Side-chain edits in an antibody Fv against cold shock-like protein CspB

The target is cold shock-like protein CspB from Gammaproteobacteria.

Target sequence: METGTVKWFNNAKGFGFICPEGGGEDIFAHYSTIQMDGYRTLKAGQMVNFDVHQGPKGNHASLIVPLGLDVVLQEAIPQEHAALA

Starting Fv, numbered sequentially along each chain: VH: EVQLLESGGGLVQPGGSLRLSCAASGFTGEPLSMSWVRQAPGKGLEWVSSILVINDSAYYADSVKGRFTISRDNSKNTLYLQMNSLRAEDTAVYYCAREEYAAGSSGLYMDVWGQGTTVTVSS VL: QAVLTQPASLSASPGASASLTCTLRSGINVDDYNIYWYQQKPGSPPQYLLRYYSDSEKQQGSGVPSRFSGSKDASANAGILLISGLQSEDEADYYCMIELIHKDVFGGGTKLTVL

Predicted complex (target, then binder):
């Protein structure tokens, strides 16, 4: 389990990248691996815990756990996205 | 120089199938996403499908879900669109496009387009 | 109801300005979205022009003249492409685009004629 900061996250396609706290290259994050209730998304600058798994196209984050509860805002995310989780 | 070249268009009867290809050259790295966008004769642009290159997640317009499949051959830098159960309303020029990340933004824009390949669905 | 609505055509004189609108459907707030603009000339594929989210968060496409700019009219729920100092080569079709969850949506396009 590593710690990092979300670099950016595209809500439309449900993906982005995490900057690991210890340095190194950015880690790919997909919405399907985010551990949260409700809509699965991240925000730039958000801190997360995660596992790193080596995939065929580089390192991917898994078991992504947002750290520190920010103000919860309802976002207009279709239920279709949430159902794919 | 980054270039995209579509091929595989043609004349097909309703209910038929076609497979479009988009060959990429001049890329210095893997793109983030690739898309198909179509344009019916005398009409506007319609997004058809996108694929995330890193994990192959695919997205489709409602009008083509269940009939079209986007895919990519990682070893050949080639994007595909398998089109089944074709209908007259699928008649269009089909463009492939590379999507890039705009600095300072979470959004993607289509920075490189191919010249298009024409699909005509007619009985 | 269309997600993005653009007027079908617009005419303006050389040297003047043209203001092209892209109106979002009720329930989709223009302030929450990047508005992307593409230009298409006859017989050619579209080309990216620019993105506008806010005055502090925008991007001009490579090689796109500064006379092309984006803005928003929140009261009209619309994105705006402004083309100043119109030239004959600006005659083209112009499309707006937004990103929704798992899809991209284009407007119907505006044909700009420079007379």
């Amino acid at each position: 389990m590593e710690t990092g900061t979300v670099k950016w996250f595209n809500n439309a396609k449900g993906f982005g990248f995490i900057c690991p706290e210890g340095g190194g290259e950015d880690i790919f994050a997909h919405y399907s691996t985010i551990q949260m209730d409700g809509y699965r998304t991240l925000k730039a600058g958000q801190m997360v815990n995660f596992d790193v798994h080596q995939g065929p196209k580089g390192n991917h984050a898994s078991l992504i756990v947002p750290l520190g509860l920010d103000v919860v805002l309802q976002e207009a995310i279709p239920q279709e996205h949430a159902a794919l989780a | 120089e980054v270039q995209l070249l579509e091929s595989g268009g043609g004349l097909v009867q309703p209910g038929g199938s076609l497979r479009l290809s988009c060959a990429a050259s001049g890329f210095t790295g893997e793109p983030l996403s690739m898309s198909w966008v179509r344009q019916a004769p005398g009409k506007g642009l319609e997004w058809v499908s996108s694929i995330l290159v890193i994990n192959d997640s695919a997205y489709y317009a409602d009008s083509v879900k269940g009939r079209f499949t986007i895919s990519r051959d990682n070893s050949k830098n080639t994007l595909y669109l398998q089109m089944n159960s074709l209908r007259a309303e699928d008649t269009a020029v089909y463009y492939c496009a590379r999507e890039e990340y705009a600095a300072g933004s979470s959004g993607l824009y289509m920075d490189v387009w191919g010249q298009g390949t024409t699909v005509t669905v007619s009985s | 109801q269309a997600v993005l609505t653009q007027p079908a055509s617009l005419s303006a004189s050389p040297g003047a300005s043209a203001s092209l609108t892209c109106t979002l459907r009720s329930g989709i707030n223009v302030d929450d979205y990047n508005i992307y603009w593409y230009q298409q000339k006859p017989g050619s594929p579209p080309q990216y022009l620019l993105r506008y989210y806010s005055d502090s968060e925008k991007q001009q496409g490579s090689g796109v003249p500064s006379r092309f700019s984006g803005s928003k009219d929140a009261s009209a729920n619309a994105g705006i492409l402004l083309i100043s100092g119109l030239q004959s080569e600006d005659e083209a079709d112009y499309y707006c685009m937004i990103e929704l969850i798992h899809k991209d949506v284009f407007g119907g396009g505006t044909k700009l004629t420079v007379l």

All structures and binding effects described here are computed, and none has been tested by experiment.

1. The first candidate carries heavy-chain L52W in CDR-H2, where the starting leucine rests against target Lys13 and Phe15. Introducing L52W is predicted to lower binding to the target. The model cannot place this variant with confidence, so the tryptophan's contacts are unknown, but an indole ring may be too bulky for the space the leucine fills. The starting design remains the current lead.

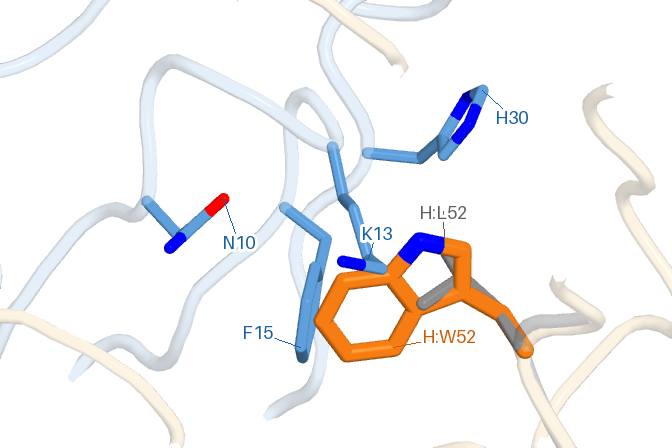
Heavy-chain L52W is overlaid on the earlier design's pose, with the old side chain in gray, the new one in orange, and target Asn10, Lys13, Phe15 and His30 in blue. These views use one predicted model apiece and draw its polar contacts as dashes; the description keeps to bonds found in a majority of the models.

2. This candidate pairs heavy-chain L32V and S57R. Leu32, in CDR-H1, lies against target Trp8 and Phe17, while Ser57, in CDR-H2, hydrogen-bonds to target His30. The variant's predicted grip on the target is looser than before. No reliable pose emerges. Valine may be too short to reach the aromatic rings, or arginine too large for the serine's place, and the two effects cannot be separated. Neither edit is kept.

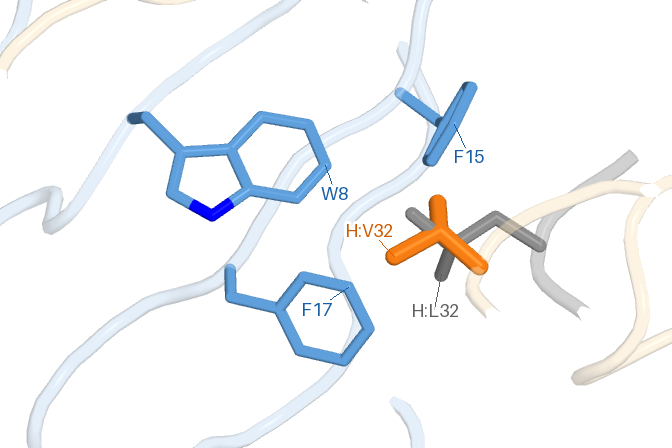
Heavy-chain L32V is shown with target Trp8, Phe15 and Phe17.

3. Heavy-chain S50D and L52K both fall in CDR-H2, where Ser50 only grazes target Lys13 and Leu52 contacts target Lys13 and Phe15. Together the edits weaken predicted binding. The pose is again uncertain. A plausible cost is the charge brought to a partly nonpolar contact, since charged groups give up their surrounding water reluctantly, but neither edit can be blamed alone. The current lead is unchanged.

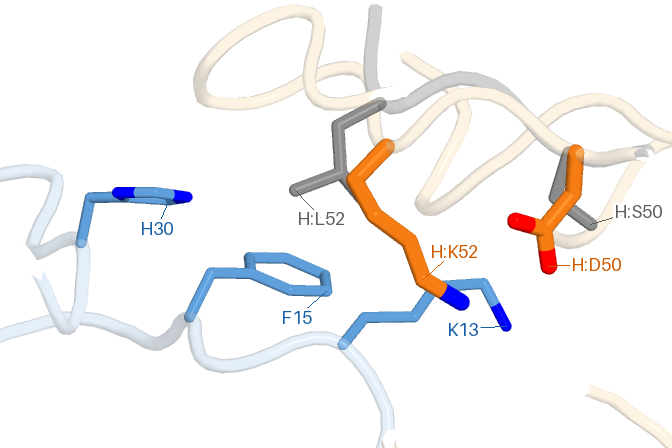
Heavy-chain S50D and L52K are overlaid on the earlier design's pose beside target Lys13, Phe15 and His30.

4. Heavy-chain Y101K replaces a CDR-H3 tyrosine that leans on target Trp8. The sequence containing Y101K is predicted to bind the target far more tightly. The lysine lies against the same tryptophan. Elsewhere, heavy-chain Ser57 settles against target His30, while heavy-chain Leu32 and Ile54 lose contact with target Phe17 and His60, respectively. Lysine may suit an indole because its flexible methylene chain can follow the ring and its charge can make a cation–π interaction, although the contacts alone do not explain so large a gain. This candidate becomes the current lead.

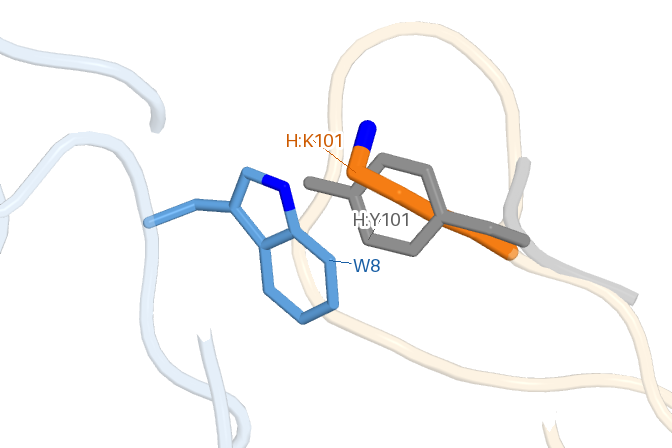
Heavy-chain Y101K is shown beside target Trp8, with the old binder overlaid on the new pose.

5. This candidate combines heavy-chain S33V and L52I. Ser33, in CDR-H1, scarcely reaches target Lys13, and Leu52 sits against target Lys13 and Phe15. Predicted binding by the variant surpasses that of the current lead. Val33 now covers target Lys13 and Phe15, while Ile52 spans target Phe15 and Phe28. Heavy-chain Ile54 also regains target His60, and heavy-chain Leu108 meets target Asn10. The two branched side chains appear to cover more of the aromatic surface between them, though their separate contributions are unknown. Both edits pass into the current lead.

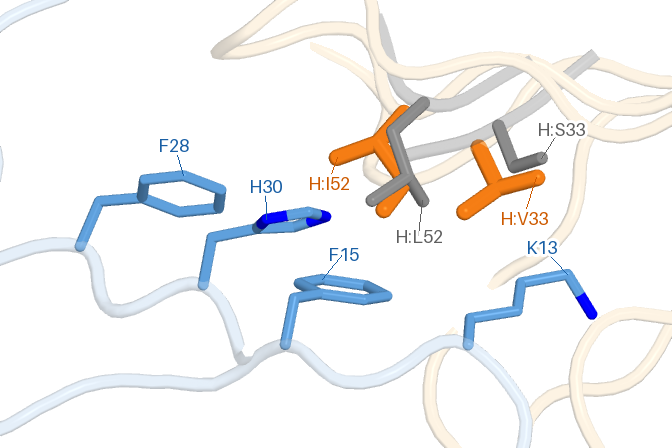
Heavy-chain S33V and L52I are shown with target Lys13, Phe15, Phe28 and His30.

6. Heavy-chain L32Q and S106H alter CDR-H1 and CDR-H3. In the current lead, Leu32 touches target Trp8, Phe15 and Phe17. Ser106 rests on target Trp8, hydrogen-bonds to the backbone of target Phe9, and bonds through its own backbone to target Asn10. Introducing the pair is expected to lower binding. Gln32 retains Trp8 and Phe15 but loses Phe17. His106 lies against Trp8 and Phe9 and keeps the bond to Asn10, but not the one to Phe9. A polar amide may suit the aromatic cluster less well than leucine, although the histidine could also contribute. Both edits are dropped.

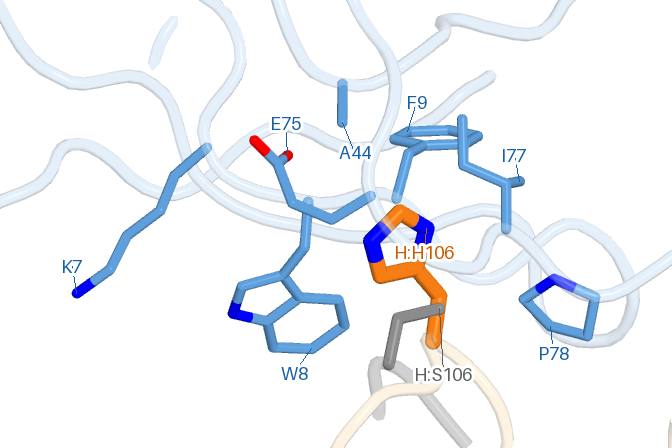
Heavy-chain S106H is shown with nearby target residues, including Lys7, Trp8 and Phe9.

7. Heavy-chain G104E adds an acidic side chain at a CDR-H3 position with no persistent target contact. The variant's modelled grip is essentially no tighter or looser than before. The glutamate finds no lasting partner either, and probably stays in solvent, where its charge matters little. The current lead keeps its glycine.

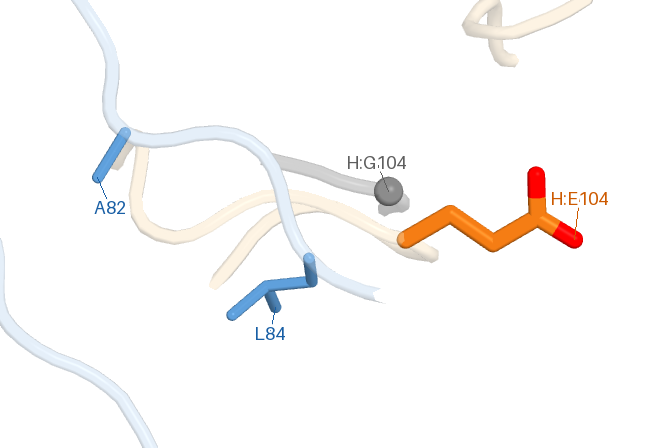
Heavy-chain G104E is shown with target Ala82 and Leu84.

8. Heavy-chain I52Y replaces the isoleucine that spans target Phe15 and Phe28. The edit weakens binding in the model. The tyrosine contacts target Lys13 and Phe15, and the pose shifts. Light-chain Glu99 gains a salt bridge to target Lys13, but heavy-chain Ile54 leaves target Phe17 and His60, and heavy-chain Ser57 loses its hydrogen bond to target His30. Taken with L52W, this suggests that a large ring fits poorly here and displaces neighboring parts of CDR-H2. Isoleucine stays.

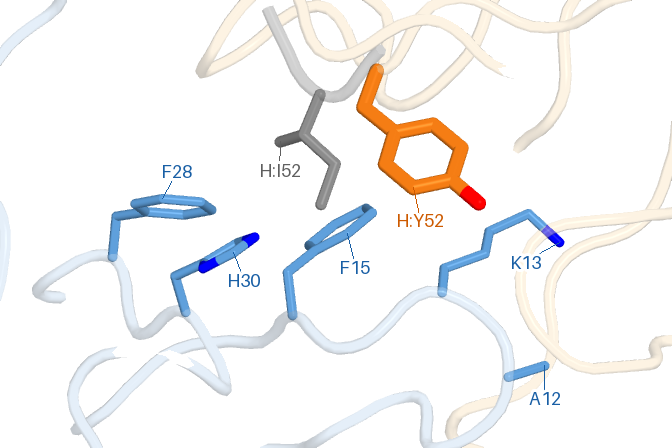
Heavy-chain I52Y is shown with target Ala12, Lys13, Phe15, Phe28 and His30.

9. Light-chain Y33M changes a CDR-L1 tyrosine that only brushes target Glu80. The sequence containing Y33M is predicted to bind with about the same tightness. The methionine makes similarly faint contact with target Ala82 and Ala83, so the position seems too peripheral for either side chain to contribute much. The edit is not carried forward.

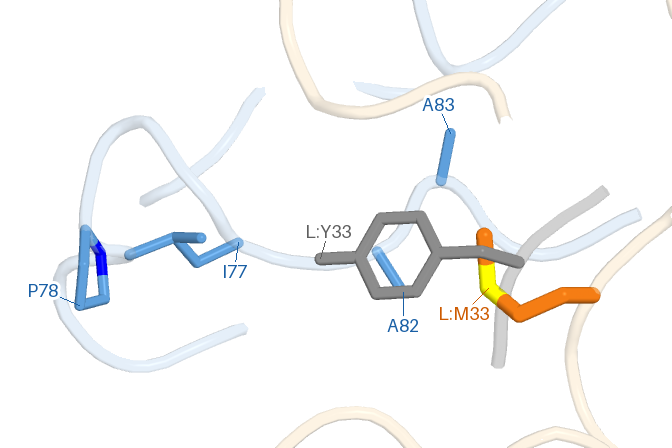
Light-chain Y33M is shown with target Ile77, Pro78, Ala82 and Ala83.

10. Heavy-chain I54M changes a CDR-H2 isoleucine that sits against target Phe17, Phe28 and His60. Computed binding by the I54M variant surpasses that of the current lead. The methionine gives up Phe17, keeps Phe28, reaches target Lys57 and Gly58, and hydrogen-bonds through its backbone to His60. Neighboring heavy-chain Asn55 also comes to rest against target His30. The longer, unbranched side chain probably extends farther along the target while letting the backbone adopt a suitable bonding geometry. I54M joins the current lead.

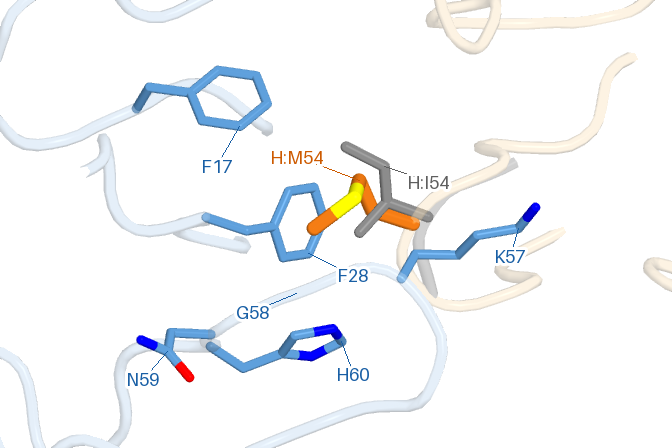
Heavy-chain I54M is shown with target Phe17, Phe28, Lys57, Gly58, Asn59 and His60.

11. Heavy-chain L108D replaces a CDR-H3 leucine nestled against target Asn10, Lys13 and Phe15. Introducing L108D is predicted to lower binding. The aspartate only skims those residues, and heavy-chain Met54 loses contact with target Gly58. No salt bridge to Lys13 appears, so the shorter, charged side chain seems to surrender nonpolar contact without compensation. Leucine is retained.

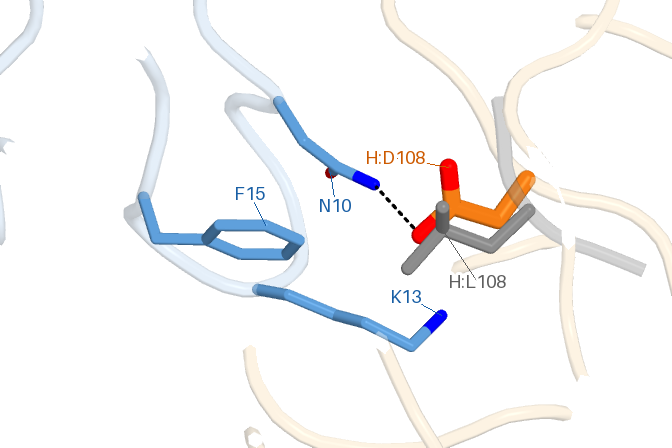
Heavy-chain L108D is shown with target Asn10, Lys13 and Phe15.

12. This candidate combines heavy-chain L108F with light-chain Y53K. The leucine contacts target Asn10, Lys13 and Phe15, whereas the tyrosine, in CDR-L2, has no stable target partner. The variant's predicted grip is about as tight as before. Phe108 keeps the leucine's partners and adds target Trp8, while the new lysine remains unengaged. Heavy-chain Met54 trades target Gly58 for Phe17, and heavy-chain Ser106 closes against target Asn10. Position 108 apparently tolerates a larger hydrophobic group, but the added contacts bring no clear net benefit in this pairing. The current lead stands.

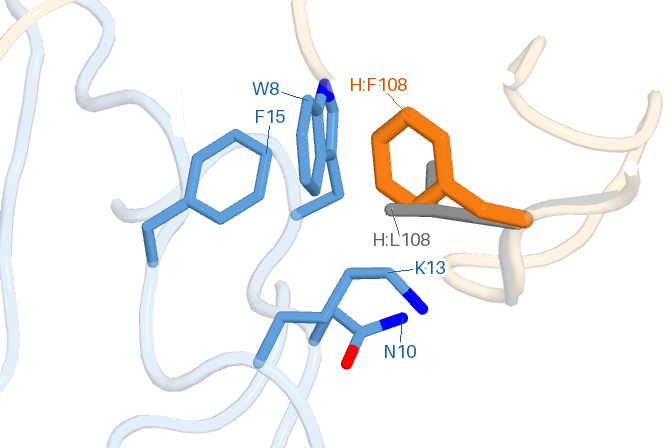
Heavy-chain L108F is shown with target Trp8, Asn10, Lys13 and Phe15.

13. Heavy-chain M54V comes with heavy-chain G107H. Met54 touches target Phe28, Lys57 and Gly58 and makes a backbone hydrogen bond to target His60, while Gly107, in CDR-H3, grazes target Asn10. The pair weakens predicted binding. Val54 touches Phe28 and His60 but lacks the hydrogen bond and the reach to Lys57 and Gly58, and His107 still hardly meets Asn10. Heavy-chain Leu32 and Asn74 lose their packing against target Phe17 and Lys57, respectively, and light-chain Glu99 loses its hydrogen bond to target Asn10. Valine, like isoleucine, may be too short to do methionine's job, though replacing a flexible glycine could also disturb CDR-H3. Neither edit is kept.

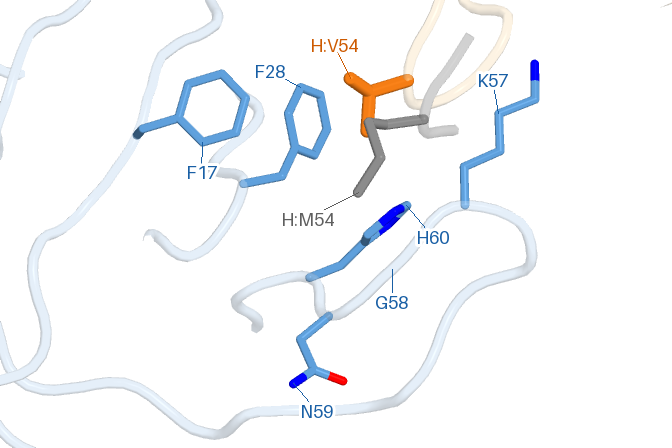
Heavy-chain M54V is shown with target Phe17, Phe28, Lys57, Gly58, Asn59 and His60.

14. Heavy-chain S106A removes the hydroxyl that bonds to the backbone of target Phe9, from a serine that also engages target Trp8 and Asn10. The sequence containing S106A is expected to bind with roughly unchanged tightness. The alanine rests against Trp8 and Phe9 and preserves the backbone hydrogen bond to Asn10. The hydroxyl therefore seems dispensable, perhaps because its bond to the target only replaces one to water. The current lead keeps serine.

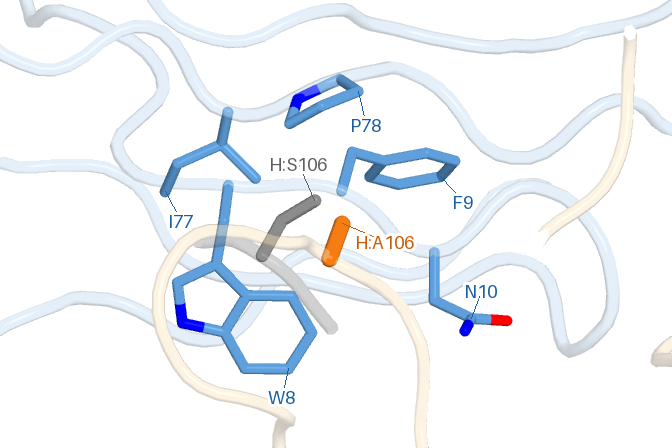
Heavy-chain S106A is shown with nearby target residues, including Trp8, Phe9 and Asn10.

15. Heavy-chain E30D shortens a CDR-H1 glutamate that lies along target Lys57 and forms a salt bridge with it. Predicted binding by the E30D variant resembles that of the current lead. The aspartate scarcely reaches Lys57, while light-chain Glu57 picks up a contact with target His81. The salt bridge may be worth little, as is common for ion pairs exposed to water. The edit is not adopted.

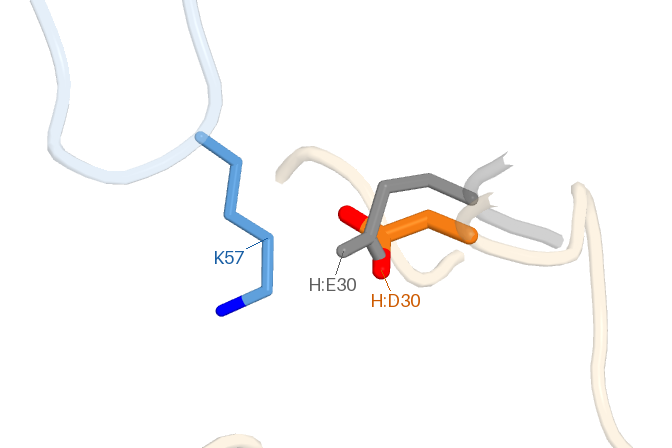
Heavy-chain E30D is shown beside target Lys57.

The best design overall is candidate 10, which carries heavy-chain S33V, L52I, I54M and Y101K. Its interface is modelled with confidence, and its predicted binding is far stronger than that of the starting Fv.

Final sequence: VH: EVQLLESGGGLVQPGGSLRLSCAASGFTGEPLVMSWVRQAPGKGLEWVSSIIVMNDSAYYADSVKGRFTISRDNSKNTLYLQMNSLRAEDTAVYYCAREEKAAGSSGLYMDVWGQGTTVTVSS VL: QAVLTQPASLSASPGASASLTCTLRSGINVDDYNIYWYQQKPGSPPQYLLRYYSDSEKQQGSGVPSRFSGSKDASANAGILLISGLQSEDEADYYCMIELIHKDVFGGGTKLTVL

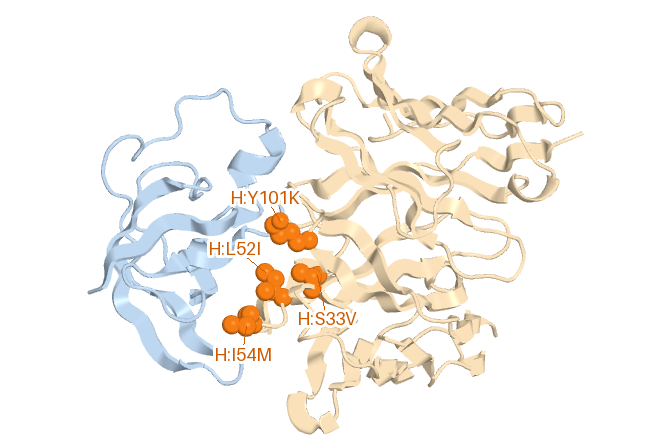
The whole final complex is shown with the target in pale blue, the binder in pale orange, and the side chains that differ from the start as orange spheres.

The predictions favor a binder that covers the target's aromatic strand residues, Trp8, Phe15, Phe17 and Phe28, with mostly aliphatic side chains of suitable length. The clearest single preferences are heavy-chain Lys101 against target Trp8 and heavy-chain Met54 reaching from target Phe28 to Lys57 and Gly58. Heavy-chain Val33 and Ile52 are favored as a pair around target Phe15. Heavy-chain position 108 suits a hydrophobic residue such as leucine or phenylalanine, and position 106 accepts serine or alanine. Leucine appears preferable at heavy-chain position 32, though that evidence comes only from paired edits.

Polar contacts surround this core in the model, although no edit probes the following ones directly. Heavy-chain Glu99 and light-chain Asp104 form salt bridges with target Lys13, heavy-chain Tyr59 hydrogen-bonds to target Lys13 and His30, and light-chain Glu99 and His102 hydrogen-bond to target Asn10 and Ala12, respectively.

The predictions disfavor large aromatic rings at heavy-chain position 52 and aspartate at 108. Less certainly, they disfavor charges at heavy-chain positions 50 and 52, valine or glutamine at 32, and valine at 54. The edits tried at heavy-chain positions 30 and 104 and light-chain position 33 make little difference, so the modelled gains lie in how well the heavy-chain loops fit the target's aromatic face.